Biochemist: The target is Immunity protein 70 from Lachnospiraceae: MELYLAKTLDGMKKYGPIYDLSMEPAERVESYQFGFEENEWLLDNVIDGINAECDTLLDDGDYDFISADKCKALKDYLKKMDKSMIPSEYHEVIQKLIEFSDKAIEYGTGMAIDL

The starting minibinder is: QRERNEEESRRLRERREVLARQAGGGSEEVYEEAKAVYDEAQAAGLEAERIAMLEVLRVAKRALVRYRRAQR

Co-folded model of the target and the binder:
Amino acid sequence: MELYLAKTLDGMKKYGPIYDLSMEPAERVESYQFGFEENEWLLDNVIDGINAECDTLLDDGDYDFISADKCKALKDYLKKMDKSMIPSEYHEVIQKLIEFSDKAIEYGTGMAIDL
Amino acid sequence: QRERNEEESRRLRERREVLARQAGGGSEEVYEEAKAVYDEAQAAGLEAERIAMLEVLRVAKRALVRYRRAQR
């Protein structure tokens, strides 16, 4: 279960709306690995909001790509979440989602969520 | 009005039925057409057809990812 951030999309194949970042080397794609407990919590509390804000179709076991032009909406959604209502064990994955959305905007690329 | 809405709904449903049979094949063209039909239903306010089309679109997207990951 991973987040992916594209440092560049140059030379990558696109399949419909998807860039599959999971097979790219570390010099092209940054990754963040998270466990089953984080995955379950995201599915229960966050993923429906991401789908609504980013026009994605994520569910359990799914992969989707979020282009840079949708990463502002992603970041805004995540920052509206009340941090005091987020259990401390999930703060890191939320901060990584925000960090990757910011960097995707900066790079003009995108990010992916692999549940 | 009502007659135009019924004709448009019927047209979109016929397109959806064809796409539903093709959705599992991992075709980019099928995904793109499914998205187009979904967008048309949404623009026309045809909520029942939009919801039905969303299911076809979900199947097509999952197949697209699965099929492309299996390719070399």
């Amino acid at each position: 279960m991973e987040l992916y951030l594209a440092k560049t999309l140059d030379g990558m194949k696109k399949y419909g709306p998807i860039y599959d970042l999971s097979m790219e080397p570390a010099e092209r794609v940054e990754s963040y690995q998270f466990g089953f407990e984080e995955n379950e919590w995201l599915l229960d509390n966050v993923i429906d909001g991401i789908n609504a804000e980013c026009d994605t179709l994520l569910d359990d076991g799914d992969y989707d790509f979020i282009s840079a032009d949708k990463c502002k909406a992603l970041k805004d959604y995540l920052k509206k979440m009340d941090k005091s209502m987020i259990p401390s064990e999930y703060h890191e994955v939320i901060q990584k989602l925000i960090e990757f959305s910011d960097k995707a905007i900066e790079y003009g690329t995108g990010m992916a969520i692999d549940l | 009005q009502r007659e135009r809405n019924e004709e448009e709904s019927r047209r979109l449903r016929e397109r959806r039925e064809v796409l539903a049979r093709q959705a599992g094949g991992g075709s980019e063209e099928v995904y793109e057409e499914a998205k187009a039909v979904y967008d048309e239903a949404q623009a026309a306010g045809l909520e029942a057809e939009r919801i039905a089309m969303l299911e076809v679109l979900r199947v097509a997207k999952r197949a697209l990812v699965r099929y492309r990951r299996a390719q070399r």

Structural biologist: All structures and outcomes here are computed predictions, untested by experiment.

Biochemist: Does Lys61Asn+Arg62Tyr in the binder cost us any binding?

Structural biologist: In helix 3, Lys61 lies against target Ile18 and Leu57 and pairs with Asp64, while Arg62 pairs with Asp59 and Asp62. Yes, predicted binding falls sharply, so the starting design remains the incumbent. No reliable pose emerges, probably because this acidic patch needs positive partners.

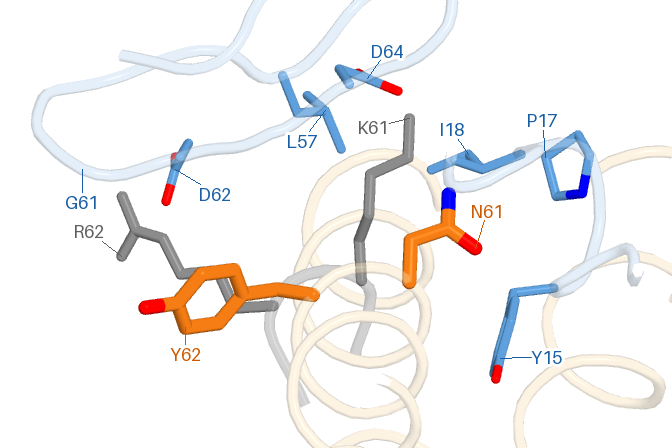
Lys61Asn+Arg62Tyr near target Leu57, Asp62 and Asp64, with old side chains gray, new ones orange and target residues blue. The close-ups each come from a single predicted structure, whose polar contacts are dashed; the text follows the consensus of the predictions, so the two can differ.

Biochemist: How does Lys35Arg+Lys61Glu compare with the incumbent?

Structural biologist: Lys35, in helix 2, forms a salt bridge to target Asp55, as Lys61 does to Asp64. Predicted binding is far worse. The mutant cannot be placed confidently; repulsion between Glu61 and Asp64 is plausible, though Arg35 may contribute.

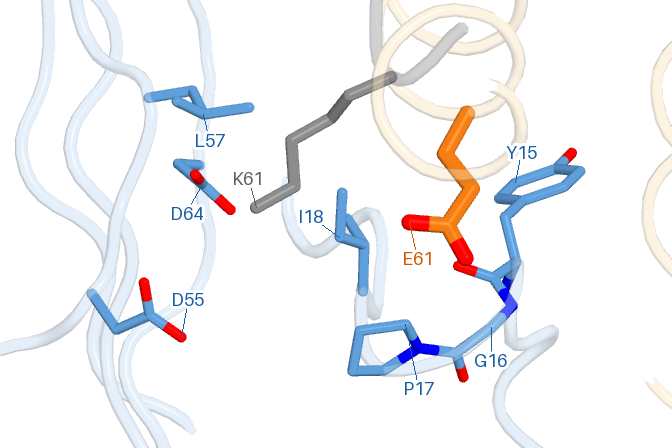
Lys61Glu near target Ile18, Leu57 and Asp64.

Biochemist: Does Gln42Glu+Arg68Met make a weaker binder?

Structural biologist: Gln42, in helix 2, has no lasting contact; Arg68, in helix 3, rests on target Tyr15. No, it is predicted to be much stronger, and becomes the incumbent. Met68 nestles among target Tyr15, Ile18, Asp20 and Tyr63, and binder Tyr67 now reaches Tyr15. An uncharged, flexible side chain probably suits this largely hydrophobic spot. Glu42 makes no steady contact, but the mutations' effects aren't separated.

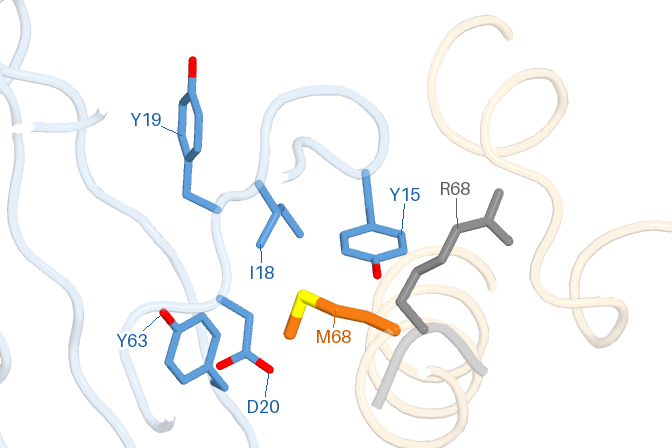
Arg68Met among target Tyr15, Ile18, Asp20 and Tyr63.

Biochemist: True or false: Tyr31Ala+Tyr38Lys changes binding very little.

Structural biologist: In helix 2, Tyr31 sits against target Pro17 and Tyr38 grazes Asp55. False; predicted binding deteriorates greatly. Neither replacement holds a contact, and the binder's links from Glu28 to Gly16 and Lys35 to Asp55 disappear. The aromatic rings may help seat this helix.

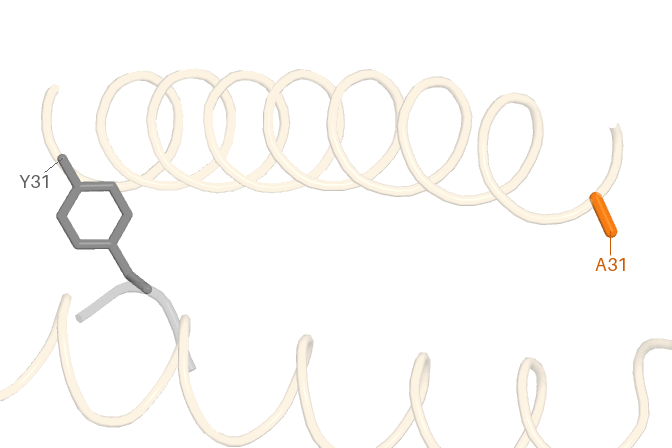
Tyr31Ala, with the old binder overlaid on the new pose and no target residue near enough to draw.

Biochemist: Do we lose binding with Glu28Pro?

Structural biologist: Glu28, at the start of helix 2, touches target Gly16 and hydrogen-bonds to its backbone. No, predicted binding improves, making this the incumbent. Pro28 packs against target Tyr15, while binder Lys61 trades Ile18 for Asp62 and Asp64 contacts. Proline fits a helix's first turn, and its ring against tyrosine may outweigh the lost hydrogen bond.

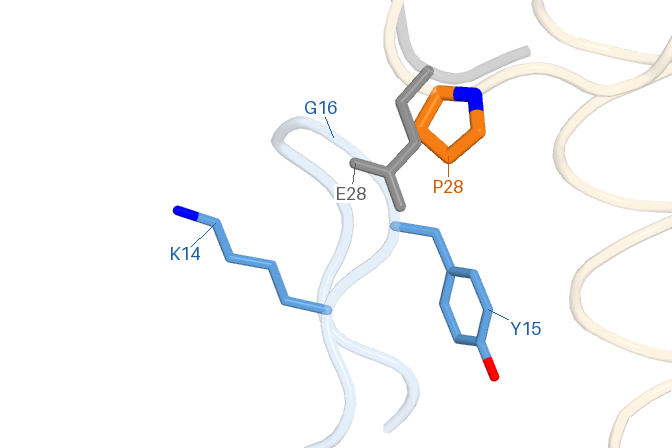
Glu28Pro beside target Lys14, Tyr15 and Gly16.

Biochemist: How does Lys35Tyr measure up?

Structural biologist: Lys35 still pairs with target Asp55. The mutant is predicted to bind worse than the incumbent. Tyr35 hydrogen-bonds to Asp55's backbone, apparently a poor substitute for charge pairing.

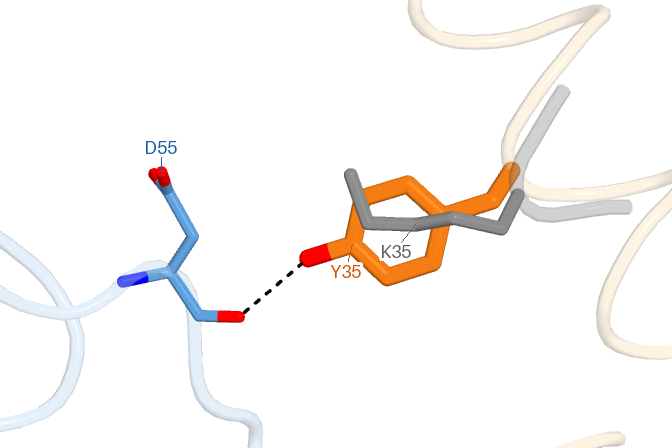
Lys35Tyr beside target Asp55.

Biochemist: Does Glu32Asn+Arg69Asp weaken the binder?

Structural biologist: Glu32, in helix 2, leans on target Gly16; Arg69, in helix 3, bonds to Gly61's backbone and pairs with Asp114. Yes, it is predicted to be weaker. Asn32 only brushes Gly16 and Pro17, and Asp69 loses hold. Repulsion from Asp114 is a likely contributor.

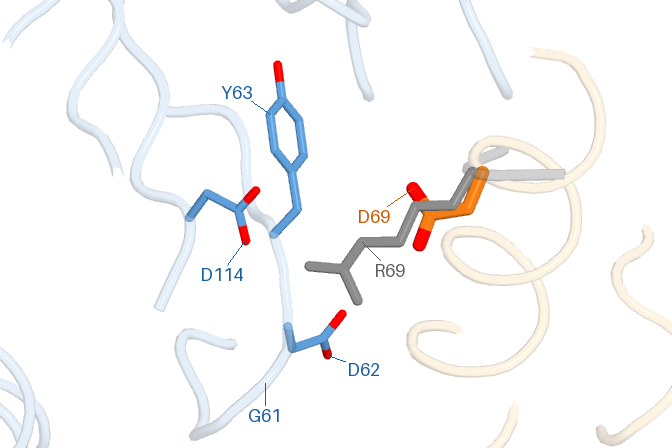
Arg69Asp near target Gly61, Tyr63 and Asp114.

Biochemist: True or false: Pro28His+Leu64Phe makes little difference.

Structural biologist: Pro28 and helix 3's Leu64 both touch target Tyr15. False; computed binding drops steeply. His28 bonds to Gly16's backbone and Phe64 reaches Tyr15 and Ile18, but binder Tyr67 and Gln71 leave Tyr15. The bulkier rings may disturb the fit around that tyrosine.

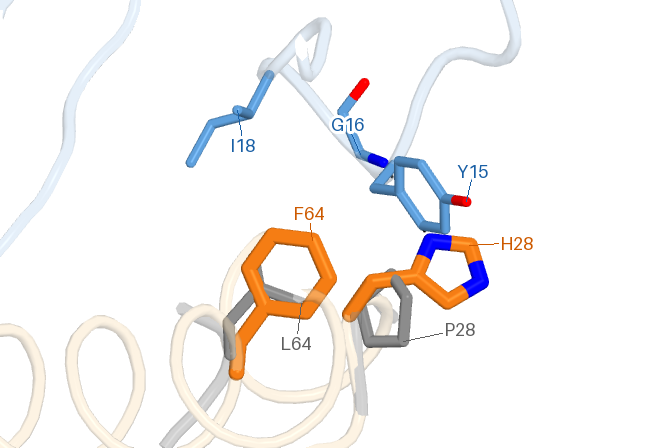
Pro28His+Leu64Phe around target Tyr15, Gly16 and Ile18.

Biochemist: Is there a cost to Glu32Pro+Arg58Tyr?

Structural biologist: Glu32 contacts target Gly16, and Arg58, in helix 3, skims target Leu57. Yes, predicted binding declines. Pro32 meets Tyr15 and Gly16, and Tyr58 hydrogen-bonds to Asp59, but binder Leu57 parts from target Leu57. The contacts offer no clear explanation; proline this far into a helix may strain it.

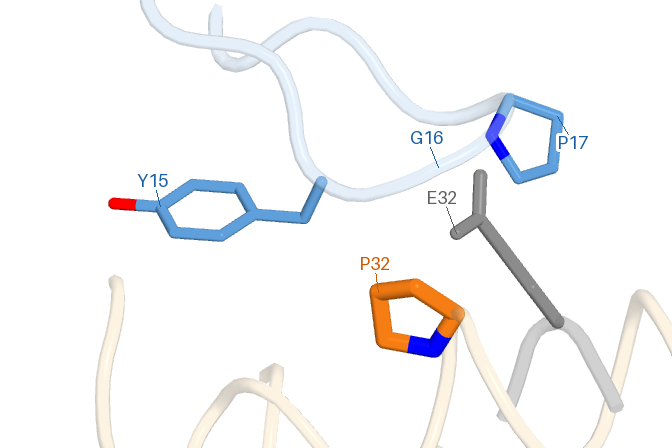
Glu32Pro near target Tyr15, Gly16 and Pro17.

Biochemist: Where does Lys61Ser+Arg62Lys stand against the incumbent?

Structural biologist: Lys61 now pairs with target Asp62 and Asp64 and bonds to the backbone of target Leu57 and Tyr63; Arg62 pairs with Asp59. Predicted binding is much worse. The pose changes, with Lys62 taking roughly Lys61's place and Ser61 moving to Tyr15 and Ile18. That suggests the site favors a lysine even at the expense of the wider fit.

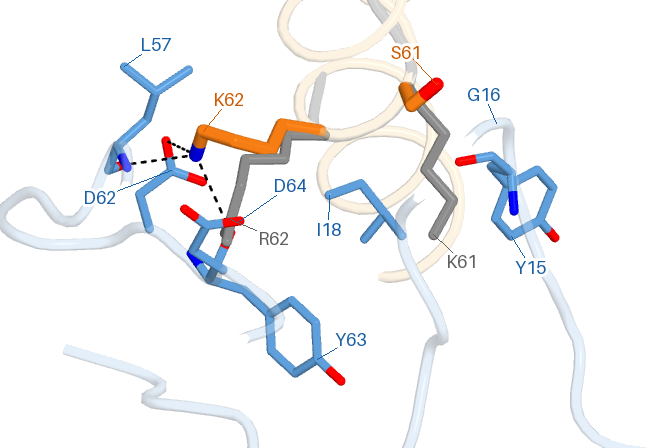
Lys61Ser+Arg62Lys near target Tyr15, Leu57, Asp62 and Asp64, with the old binder overlaid on the new pose.

Biochemist: Is Met68Glu+Arg72Gln a weaker binder?

Structural biologist: Met68 contacts target Tyr15, Asp20 and Tyr63. Arg72, at the binder's tail, pairs with Asp20, hydrogen-bonds to Ser22 and touches Met23. Yes, far weaker in the prediction. Glu68 keeps only Tyr15, and Gln72 holds nothing steadily. Adding negative charge and removing positive charge near Asp20 could both hurt.

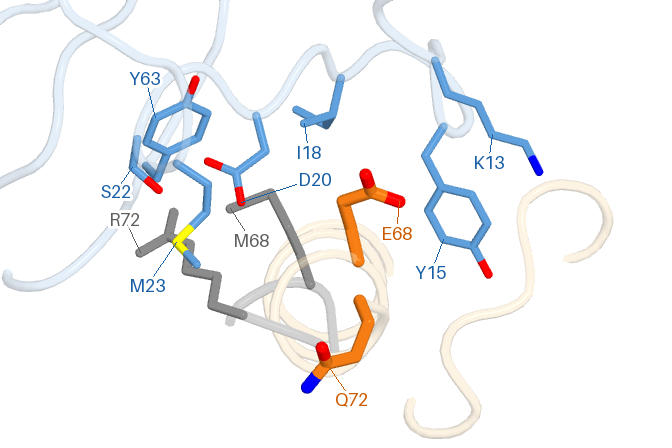
Met68Glu+Arg72Gln near target Tyr15, Asp20, Ser22 and Met23.

Biochemist: True or false: Lys61Ile+Arg69Tyr leaves binding about the same.

Structural biologist: Lys61 engages target Asp62 and Asp64, and Arg69 engages Asp114. False; modelled binding suffers heavily. Ile61 touches only target Leu57, while Tyr69 rests on Tyr63 and hydrogen-bonds to Asp114. Helix 2 also loses contacts. Neutral side chains seemingly cannot replace these salt bridges.

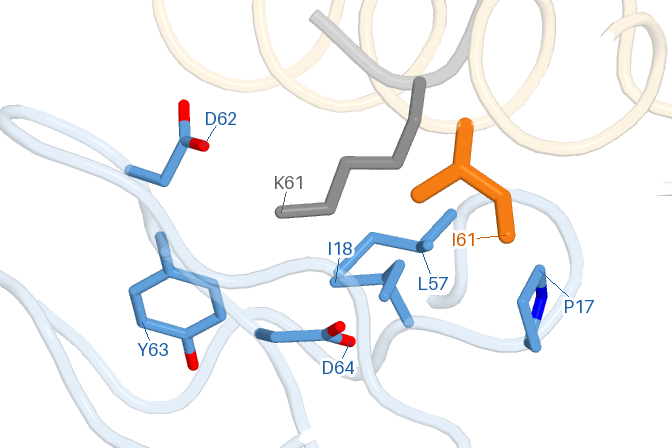
Lys61Ile near target Leu57, Asp62 and Asp64.

Biochemist: Does Leu54Ile+Arg62Glu cost us anything?

Structural biologist: Leu54, in helix 3, just grazes target Leu57; Arg62 pairs with Asp59. Yes, predicted binding decreases. Neither new residue keeps a contact, and the acidic loop probably repels Glu62.

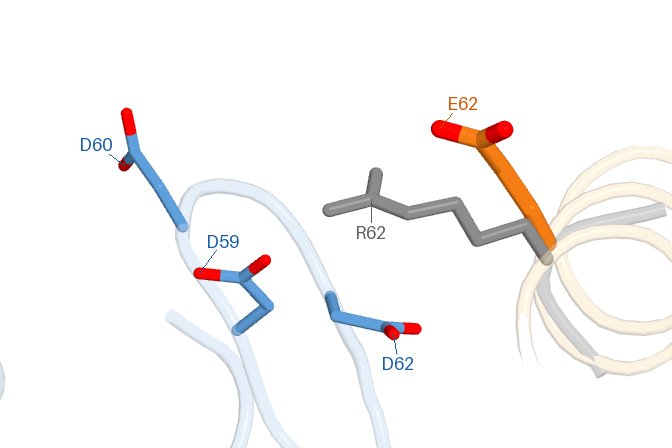
Arg62Glu facing target Asp59, Asp60 and Asp62.

Biochemist: How does Tyr67Ile+Met68Lys compare?

Structural biologist: Both original residues lie against target Tyr15, and Met68 also reaches Asp20 and Tyr63. It is predicted to bind far worse than the incumbent. No dependable pose appears. Losing an aromatic ring and putting charge into a hydrophobic spot are both plausible causes.

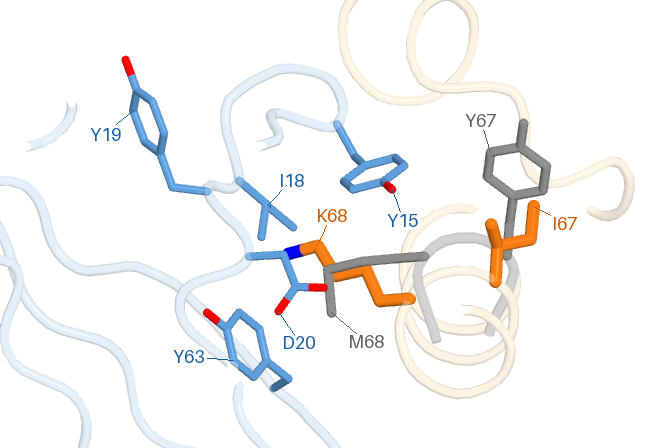
Tyr67Ile+Met68Lys near target Tyr15, Asp20 and Tyr63, overlaid on the incumbent's pose.

Biochemist: Would Met68Lys+Gln71Asn weaken binding?

Structural biologist: Gln71, late in helix 3, shares target Tyr15 with Met68. Yes, predicted binding is greatly weakened. Again the pose is uncertain. The recurrence casts suspicion on Lys68, though it never appears alone.

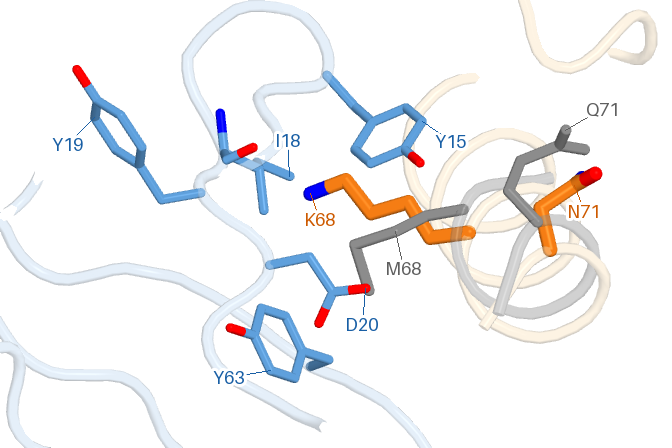
Met68Lys+Gln71Asn near target Tyr15, Asp20 and Tyr63, overlaid on the incumbent's pose.

Biochemist: True or false: Gln71His+Arg72Met hardly affects binding.

Structural biologist: Gln71 touches target Tyr15, and Arg72 engages Asp20, Ser22 and Met23. False; predicted binding falls a long way. His71 merely brushes Lys13, and Met72 retains only Met23. Losing both the Tyr15 contact and arginine's polar bonds probably loosens this end.

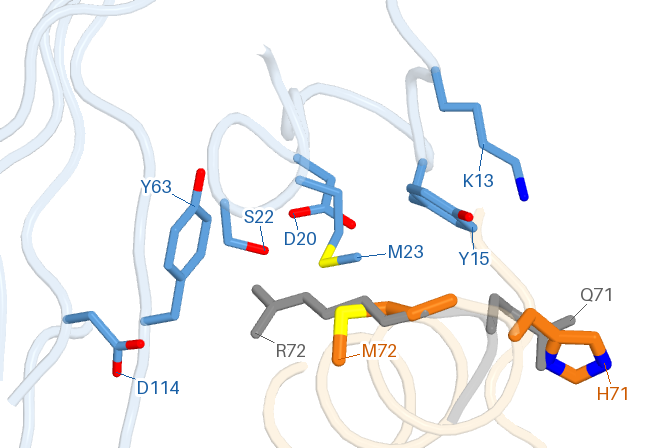
Gln71His+Arg72Met near target Lys13, Tyr15, Asp20 and Met23.

Biochemist: Which design is best overall?

Structural biologist: The one carrying Glu28Pro+Gln42Glu+Arg68Met, with a confidently modelled interface and predicted binding far better than the start: QRERNEEESRRLRERREVLARQAGGGSPEVYEEAKAVYDEAEAAGLEAERIAMLEVLRVAKRALVRYMRAQR

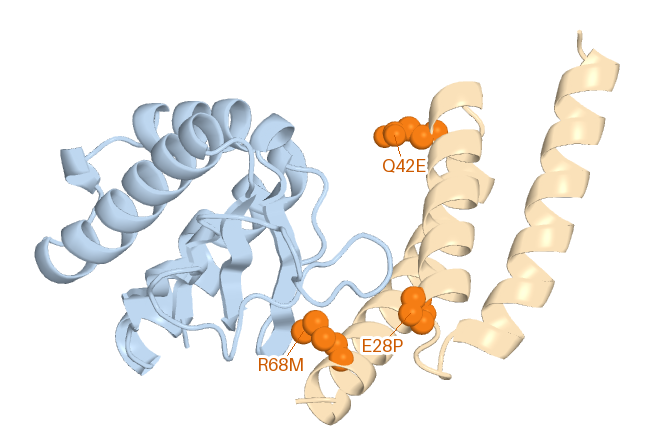
The final complex, with the target pale blue, the binder pale orange and side chains that differ from the start as orange spheres.

Biochemist: What does this target want from a binder?

Structural biologist: The predictions favor close, uncharged packing around target Tyr15, supplied by binder Pro28, Leu64, Tyr67, Met68 and Gln71, with Tyr31 against target Pro17. They also favor long, positive binder side chains facing the target's aspartates: Lys35 at Asp55, Lys61 at Asp62 and Asp64, Arg62 at Asp59, Arg69 at Asp114, and Arg72 at Asp20.

They argue against neutralizing or reversing those charges, placing charge at binder position 68, or crowding Tyr15. Most mutations come in pairs, so the clearest single-position evidence is for Pro28 and Lys35.